A tryptophan on a target helix, with leucines and a lysine beside it, marked the binding site on protein AF_2251 from Archaeoglobus fulgidus. A 68-residue minibinder was varied against this site. All structures and binding effects described here were computed, and however plausible they seem, none was measured.

Target sequence: MEFIIISVGNEILSGDITNTNAAYMAKKLTRAGHKVKKIITIPDDVNIIAEEVRKASKEADFVLVTGGLGATHDDVTAEGIARAFNRKLVISKEVYEWLSKLSKNEEAVRKISSVPEGSEIVWNDVGAAPAFIVENVAVMPGVPAEMENTFEKILERFEKGEYHEEVVKVNGFEVKIVDKLNQVVRDNPDVEIGSYPKPGYVMVKFSGRDKEKVKKAVKQFEELLNDKR

Starting binder: QFNAPRYDIDDPDDLDAMTLEEARRFAAFFIRAVATLNGFSADGNEEGFDERQRRILRRIRERIAELQ

In silico complex, binder last:
């Protein structure tokens, strides 16, 4: 499946926090044989959320949204999602009844219980705000532990594909490494090949759905590395 | 495994039936969830807890101490 990840948060856009949520999801999806088409970060703004979610919903098989589900005035993601799909924002009775047992703060309980009409609830075992699914969009809390808890449940809904990966470490002084890598890239169009410079070496990663094609690309590259010309 | 709606937090017998791992996870969940509902960050903050919330958390912590 093809995914788009949308991170909501003024604090991410300002650089006050690192977007570790997007990295976590992208890694898990890729290792499950899916593709992340793009990752975008947007502000806590109802109109921007609605527009970007509506676009992403049409461009990918599924959209993953994180952040903006807390109790404060800046937490506007549920409203943005409801607007994206022309749905009313309604109180989930089940969520409301549970949160009312935790707190008598009626305003916060009602706000966190409010989801787009017709949403499926995905329970958060770590904190107050549930995740929810509407159309092809899942919306999760922004706190990493809460996001990870709800994301792992959401990830189980998707059929796993094959994923094979091999890494070759190359001495930083390897002769003609760029030419050798380019040849392997041209000869192996079904294999994803990335180079990651590190102190003293280059990490070359080979990945794809077909184990034998990945192995073939690795073998070709290793043979070229042994060619000291 | 742990599911927050699983327990009736008003029933002392449900709280006392928790295993050590369940009690630790529920305490962490409760602190974080109540802090969020009080308008604080996800880092958890007991300062704004009301008397009932403090009583529930005390009961859970007593259970943890019993099981250690």
């Amino acid at each position: 499946m093809e995914f788009i990840i949308i991170s909501v948060g003024n604090e991410i856009l300002s650089g006050d926090i690192t977007n570790t949520n997007a990295a976590y999801m992208a890694k898990k999806l890729t290792r499950a044989g899916h593709k992340v088409k793009k990752i975008i970060t947007i502000p806590d703004d109802v109109n921007i959320i609605a527009e970007e979610v509506r676009k992403a919903s049409k461009e990918a098989d599924f959209v993953l949204v994180t952040g903006g589900l807390g109790a404060t005035h800046d937490d506007v993601t549920a409203e943005g999602i409801a607007r994206a799909f022309n749905r009313k924002l309604v109180i989930s009775k089940e969520v409301y009844e549970w949160l009312s047992k935790l707190s008598k703060n009626e305003e916060a309980v009602r706000k966190i219980s409010s989801v787009p009409e017709g949403s499926e609830i995905v329970w958060n075992d770590v904190g107050a705000a549930p995740a929810f699914i509407v159309e092809n969009v899942a919306v999760m809390p922004g706190v990493p532990a809460e996001m990870e808890n709800t994301f792992e449940k959401i990830l189980e809904r998707f059929e796993k594909g094959e994923y094979h990966e091999e890494v070759v470490k190359v001495n930083g002084f390897e002769v003609k490494i760029v030419d050798k890598l380019n040849q392997v890239v041209r000869d192996n169009p079904d294999v994803e090949i990335g180079s990651y410079p590190k102190p003293g070496y280059v990490m070359v990663k080979f990945s794809g759905r077909d184990k034998e094609k990945v192995k073939k690309a690795v073998k070709q590259f290793e043979e070229l590395l042994n060619d000291k010309r | 495994q742990f599911n927050a709606p699983r327990y009736d937090i008003d029933d002392p017998d449900d709280l006392d039936a928790m295993t050590l791992e369940e009690a630790r996870r529920f305490a962490a969940f409760f602190i974080r969830a109540v802090a969020t509902l009080n308008g604080f960050s996800a880092d958890g903050n007991e300062e704004g807890f009301d008397e009932r919330q403090r009583r529930i958390l005390r009961r859970i912590r007593e259970r943890i101490a019993e099981l250690q």

The binder's second helix lay across the site. Its Phe29 met target Trp98, Leu102, Val126 and Gly127, while its Leu37 nestled among target Leu99, Leu102, Ser103, Ala108, Val109 and Ala128. From the third helix, Arg52 and Gln53 hydrogen-bonded to the target backbone at Lys101 and Leu102, respectively. Throughout, residues numbered 98 or higher belong to the target, and all others to the binder.

The first variant changed phenylalanine 29 to methionine, arginine 32 to methionine and alanine 33 to phenylalanine, and predicted binding was about the same. Both methionines kept their predecessors' partners, and Phe33 reached target Leu99, Leu102 and Ser103. The pose shifted, however, and binder Ile9 and Thr36 lost contacts, perhaps offsetting the gains. The starting design remained the current lead.

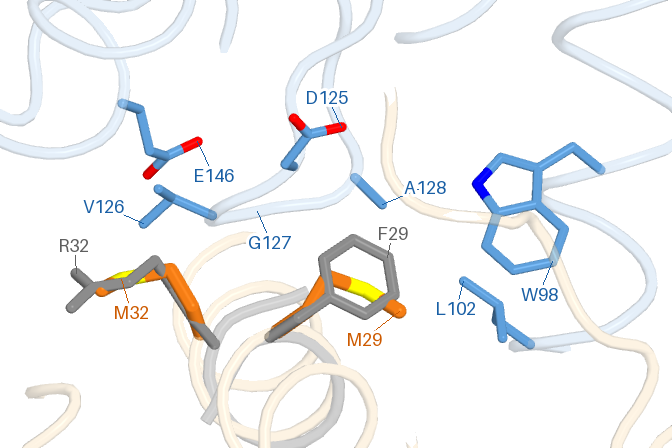
Phenylalanine 29 and arginine 32 to methionine, with old side chains gray, new ones orange, and target residues including Trp98, Val126 and Glu146 blue. Dashes in these pictures mark polar contacts in a single prediction; the text follows the consensus of the predictions, so the two can differ.

Changing proline 5 to asparagine, phenylalanine 40 to valine and glutamate 47 to aspartate improved predicted binding. Pro5 had lacked a steady partner, whereas Asn5 rested against target Trp98 and Trp123, as a flat amide can against aromatic rings. Binder Phe29 also gained Asp125, and Asn38 hydrogen-bonded to Ser103. Loop positions 40 and 47 made no lasting contact, so Asn5 was the likeliest contributor, though it was not tested alone. This variant became the current lead.

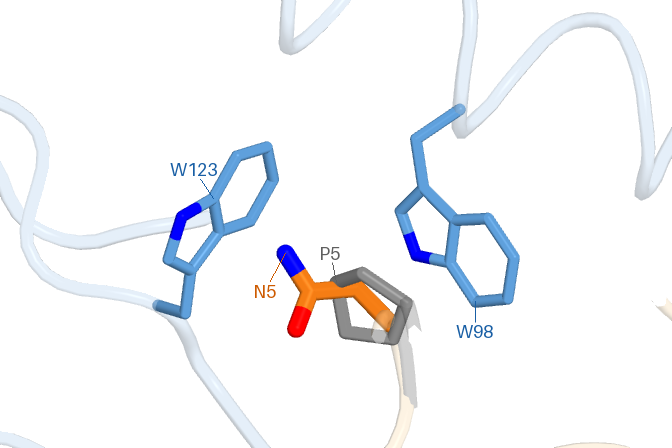
Proline 5 to asparagine, with target Trp98 and Trp123.

Phenylalanine 29 to histidine, together with leucine 37 to glutamate, was far inferior by the score. No reliable pose emerged, so new contacts could not be assigned. Both original side chains had covered largely nonpolar surface, where burying a polar ring or a carboxylate would probably be costly, but their effects could not be separated.

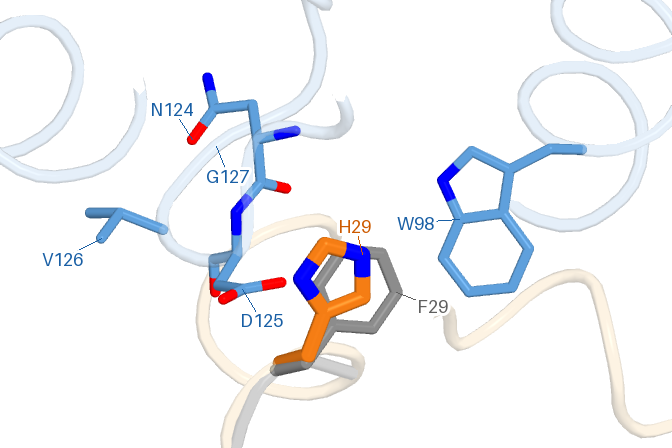
Phenylalanine 29 to histidine near target Trp98 and Val126, with the old binder laid onto the new pose.

With asparagine 3 to serine and isoleucine 9 to valine, predicted binding was essentially unchanged. Position 3 only grazed the target in either form. The shorter Val9 kept target Lys101 but lost Leu102, while binder Asp8 formed a salt bridge with Lys101, possibly in compensation. Neither substitution was kept.

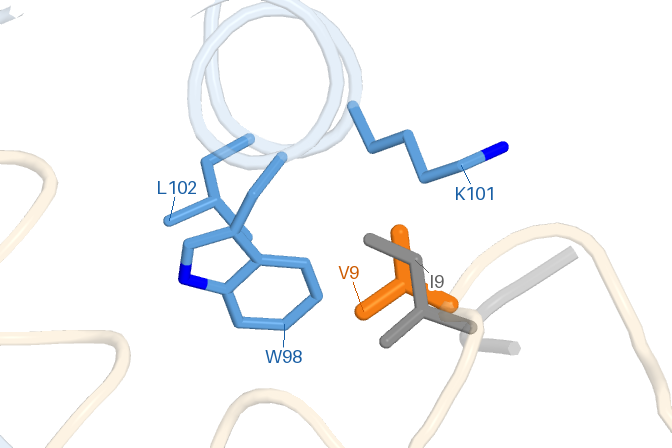
Isoleucine 9 to valine, with target Trp98, Lys101 and Leu102.

The next variant combined asparagine 5 to proline, phenylalanine 30 to tyrosine and arginine 54 to lysine, and predicted binding was reduced. Tyr30 still met target Leu102, and position 54 stayed out of the interface. Pro5, however, lost both tryptophans, and binder Ala4 lost its backbone hydrogen bond to Asp125. Proline's constrained backbone may have redirected the N-terminal loop.

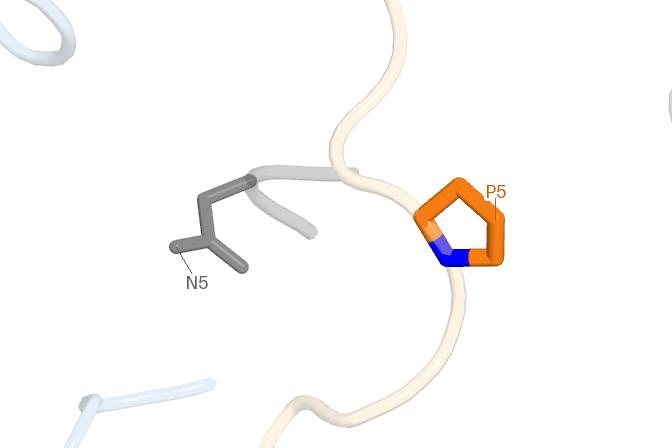
Asparagine 5 to proline, with the old binder overlaid on the new pose and no target residue near enough to draw.

Asparagine 5 to alanine, paired with asparagine 45 to serine, also reduced predicted binding. Ala5 reached target Trp98 but not Trp123, and binder Phe2 and Ala4 came away from Asp125. Since position 45 had no steady partner, the result again suggested that Asn5 helped seat the loop.

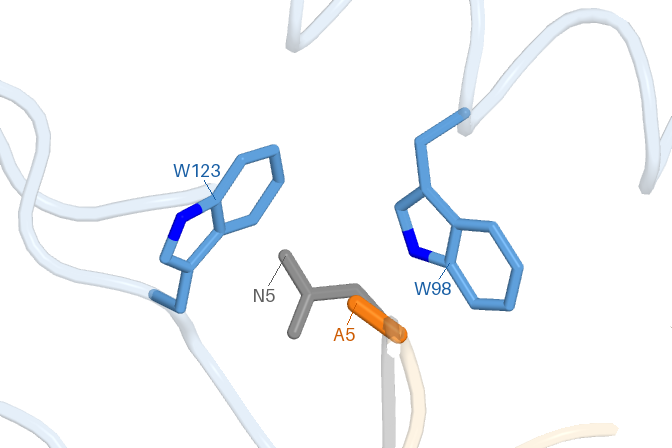
Asparagine 5 to alanine, beside target Trp98 and Trp123.

Tried alone, isoleucine 9 to valine left predicted binding much as it was. This loop residue again gave up target Leu102 as the salt bridge from binder Asp8 to Lys101 appeared. That exchange therefore had not required the earlier serine at position 3.

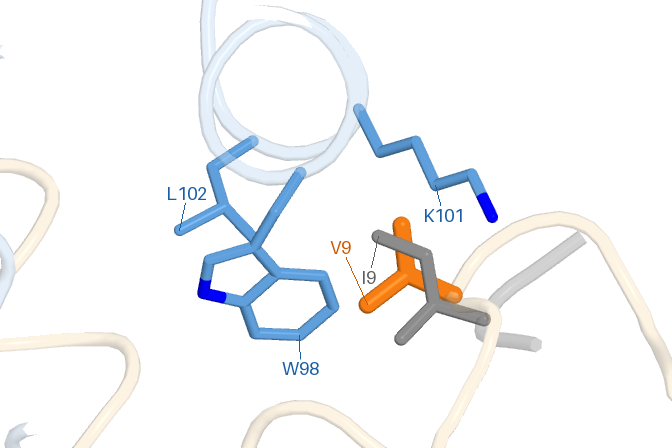
Isoleucine 9 to valine, near target Trp98, Lys101 and Leu102.

Phenylalanine 26 to glycine greatly reduced predicted binding. The ring had leaned on target Trp98 from the second helix, and glycine offered nothing in its place. The N-terminal contacts also rearranged, with Phe2 and Ala4 leaving target Asp125. Because glycine favors helices poorly and can leave a cavity, the damage may have extended to the binder's own structure.

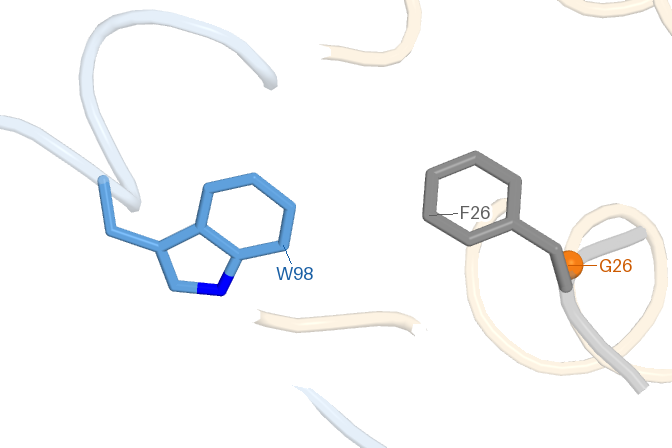
Phenylalanine 26 to glycine, with target Trp98.

Phenylalanine 30 to tryptophan came out level with the current lead by the score. The larger ring still touched target Leu102, while binder Ile9 lost Leu102 and Phe26 lost Trp98. The extra bulk seemed to be accommodated without finding a new partner.

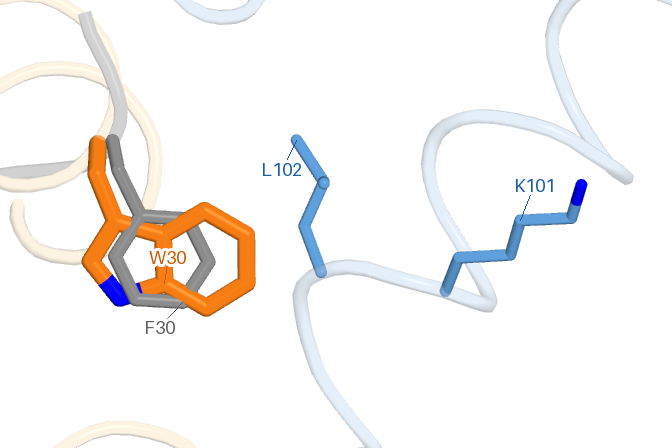
Phenylalanine 30 to tryptophan, with target Lys101 and Leu102.

When isoleucine 9 to valine was combined with arginine 61 to glutamate, predicted binding hardly moved. Val9 retained only target Lys101, and the salt bridge from binder Asp8 returned. Position 61, in the third helix, had no stable target contact, which probably explained why its charge could be reversed.

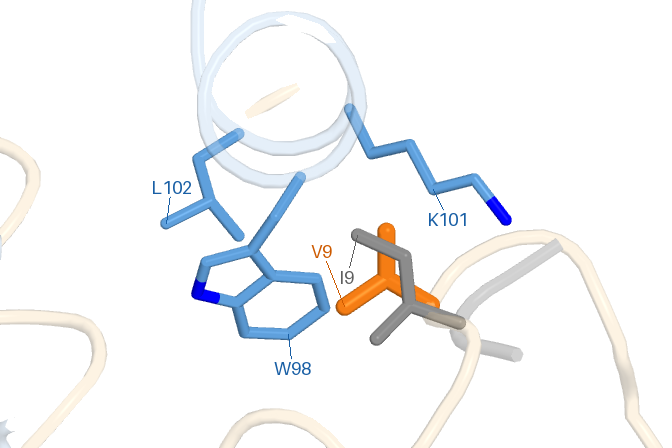
Isoleucine 9 to valine, shown against target Trp98, Lys101 and Leu102.

Asparagine 38 to histidine made no appreciable difference to predicted binding. Histidine preserved the hydrogen bond from the second helix to target Ser103, consistent with the ability of both side chains to donate or accept one. The current lead kept Asn38.

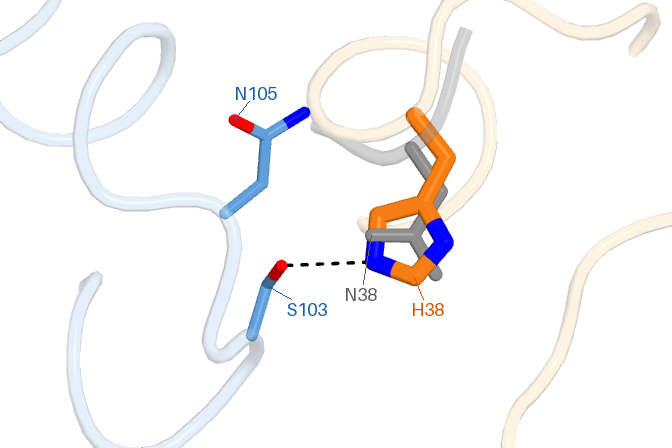
Asparagine 38 to histidine, with target Ser103 and Asn105.

Asparagine 3 to glutamine slightly improved predicted binding and was carried forward. Asn3 had brushed target Asp125 and Lys153, and Gln3 brushed only Asp125, so the contacts did not explain the gain. Binder Phe26 again lost Trp98 without penalty, suggesting that glycine at position 26 had cost more than that contact alone.

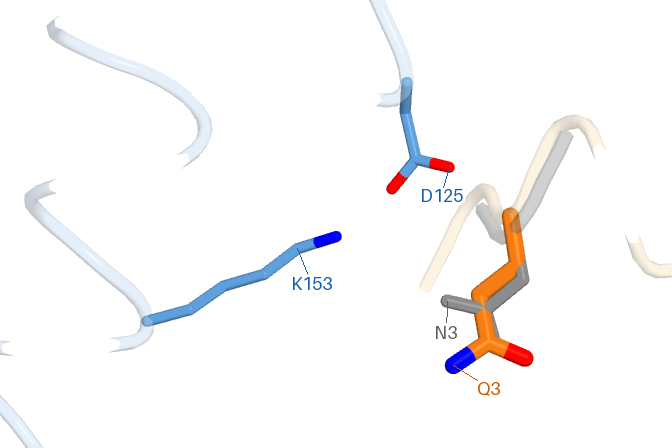
Asparagine 3 to glutamine, with target Asp125 and Lys153.

A variant with glutamine 1 to serine and asparagine 45 to threonine was slightly superior by the score and became the current lead. Neither loop position engaged the target steadily before or after, leaving the small gain unexplained.

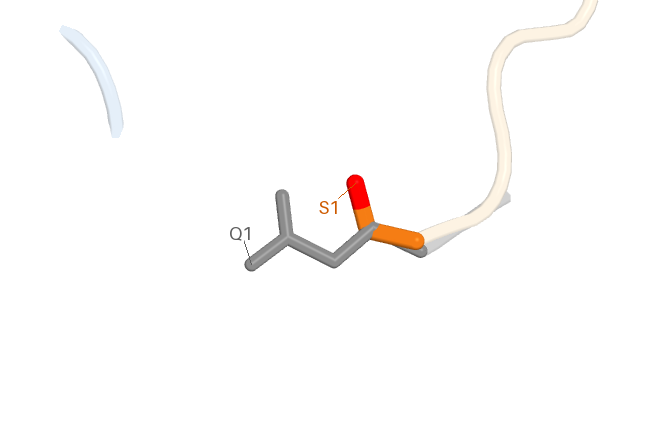
Glutamine 1 to serine, with no target residue close enough to show.

Changing phenylalanine 2 to histidine and alanine 4 to arginine reduced predicted binding. Position 2 moved from target Asp125 to Lys153, and position 4 lost its backbone hydrogen bond to Asp125. Despite its opposite charge, Arg4 formed no lasting pair with that aspartate. Binder Asn5 left both tryptophans for Asp125, suggesting a less favorable placement of the whole loop.

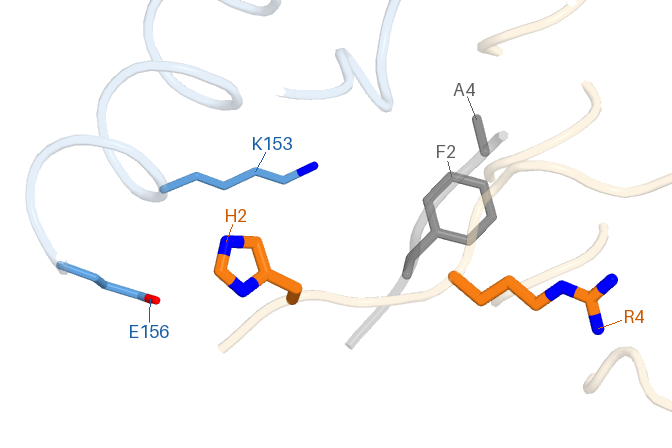
Phenylalanine 2 to histidine and alanine 4 to arginine, with target Lys153 and Glu156 and the old binder laid onto the new pose.

Glutamine 53 to asparagine was inferior by the score. The shorter amide still hydrogen-bonded to the backbone of target Leu102, but binder Arg52 now lay near the similarly charged Lys104. Repulsion was at most a partial explanation, since the same approach had occurred without penalty in the Val9 variants.

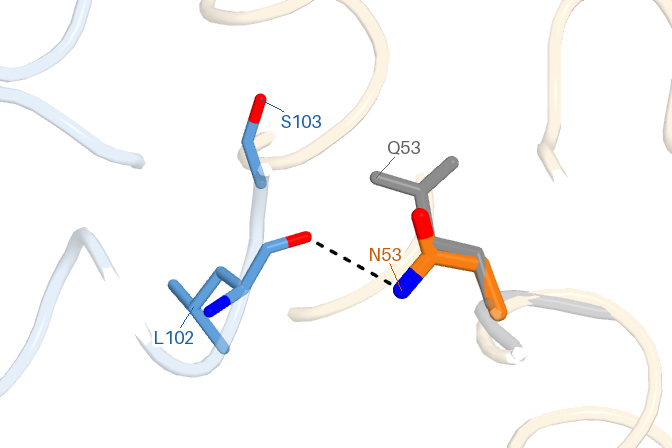
Glutamine 53 to asparagine, with target Leu102 and Ser103.

With glutamine 53 to glutamate and alanine 65 to glycine, predicted binding was reduced. Glu53 bonded to target Ser103 instead of the Leu102 backbone, plausibly because a carboxylate cannot donate a hydrogen bond to a carbonyl. Binder Leu37 also lost Leu99 and Leu102 while gaining Ile112. Gly65, outside the interface, may have contributed by loosening the third helix.

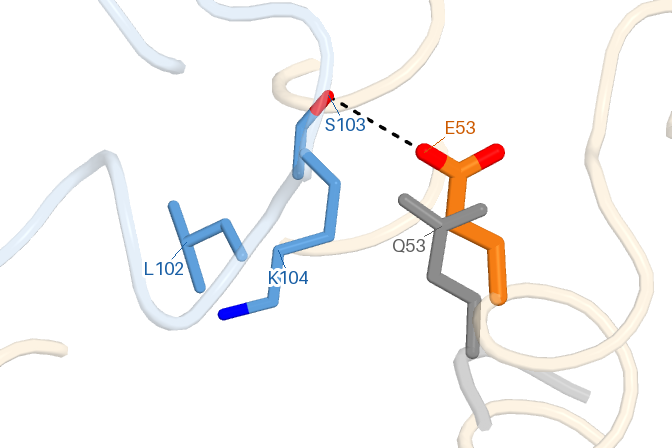
Glutamine 53 to glutamate, with target Leu102, Ser103 and Lys104.

Tyrosine 7 to phenylalanine and phenylalanine 30 to tyrosine together left predicted binding about the same. Position 7 still skimmed target Trp98, and position 30 still rested on Leu102. This tolerance made Tyr30 a less likely cause of the earlier decline, when it had accompanied Pro5.

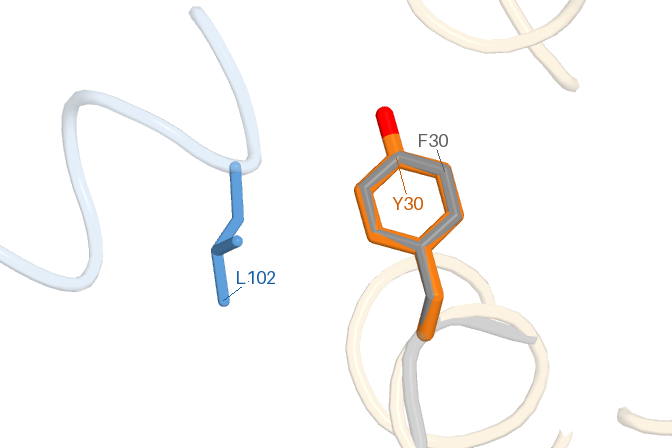
Phenylalanine 30 to tyrosine, with target Leu102.

The combination of glutamine 3 to tyrosine, alanine 4 to histidine and isoleucine 9 to glutamine proved inferior by the score. Tyr3 met target Trp98 and Asp125, and His4 touched both tryptophans and hydrogen-bonded to Trp123. Binder Asn5 lost those rings, however, and Gln9 lost Leu102. The new aromatic contacts apparently did not repay what had been given up.

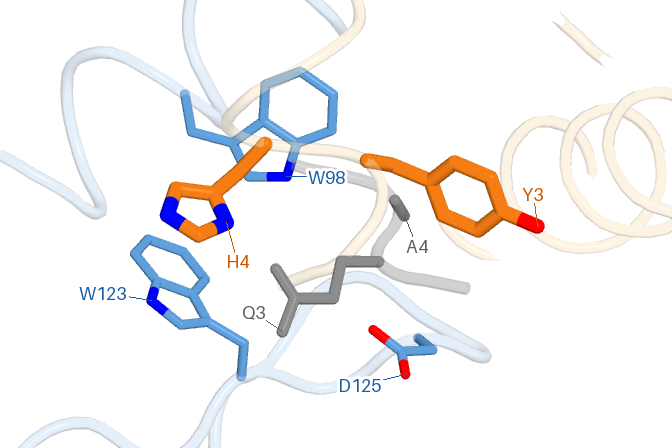
Alanine 4 to histidine and glutamine 3 to tyrosine near target Trp98, Trp123 and Asp125, with the old binder overlaid on the new pose.

Isoleucine 9 to valine, arginine 58 to alanine and arginine 59 to histidine left predicted binding effectively unchanged and were not kept. Val9 once more held target Lys101 without Leu102, and the two positions in the third helix had no regular partner on the target.

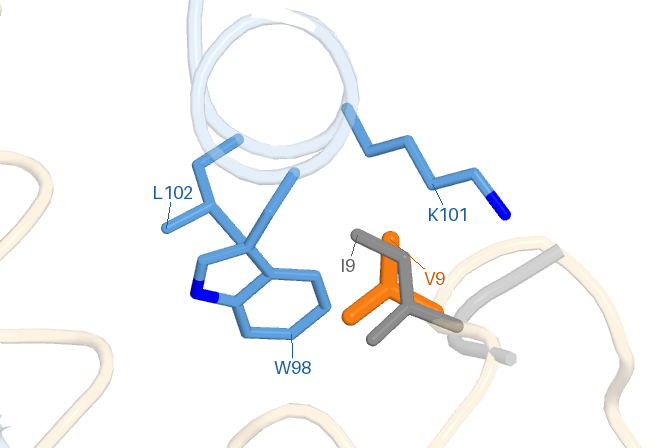
Isoleucine 9 to valine, alongside target Trp98, Lys101 and Leu102.

The best design thus carried Ser1, Gln3, Asn5, Val40, Thr45 and Asp47. It was far superior to the starting binder by the score, and its interface was predicted with confidence.

Final binder: SFQANRYDIDDPDDLDAMTLEEARRFAAFFIRAVATLNGVSADGTEDGFDERQRRILRRIRERIAELQ

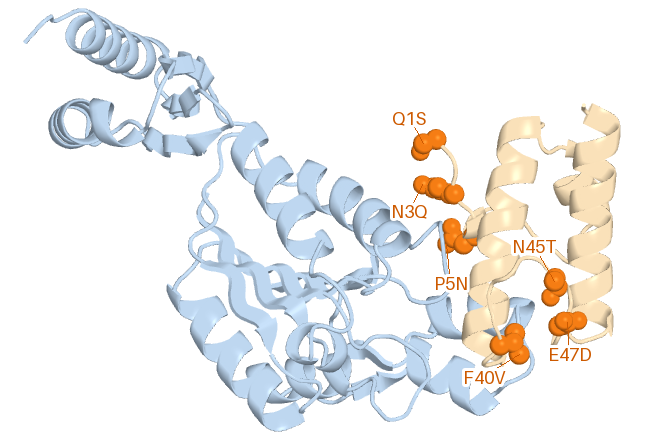
The final complex, with the target pale blue, the binder pale orange and side chains that differ from the start as orange spheres.

For this target, the predictions favored a hydrophobic helix face, with Phe29 against target Trp98 and Leu102, Leu37 among the target's aliphatic side chains, and an aromatic ring at position 30. Phe26, which touched Trp98 in the final model, probably also supported the binder's fold. At the edges, they favored glutamine at position 53 bonding to the Leu102 backbone, and accepted asparagine or histidine at position 38 for Ser103 and isoleucine or valine at position 9 for Lys101. The preferred N-terminal loop placed Asn5 against Trp98 and Trp123, with Phe2 and the backbone of a small Ala4 on Asp125.

The predictions argued against glycine at position 26 and a shorter amide at position 53. On the less direct evidence of combined substitutions, they also disfavored polar replacements at positions 29 and 37 together, glutamate at position 53, proline or alanine at position 5, and bulky residues at position 4, which accompanied the loss of Asn5 from the target's tryptophans.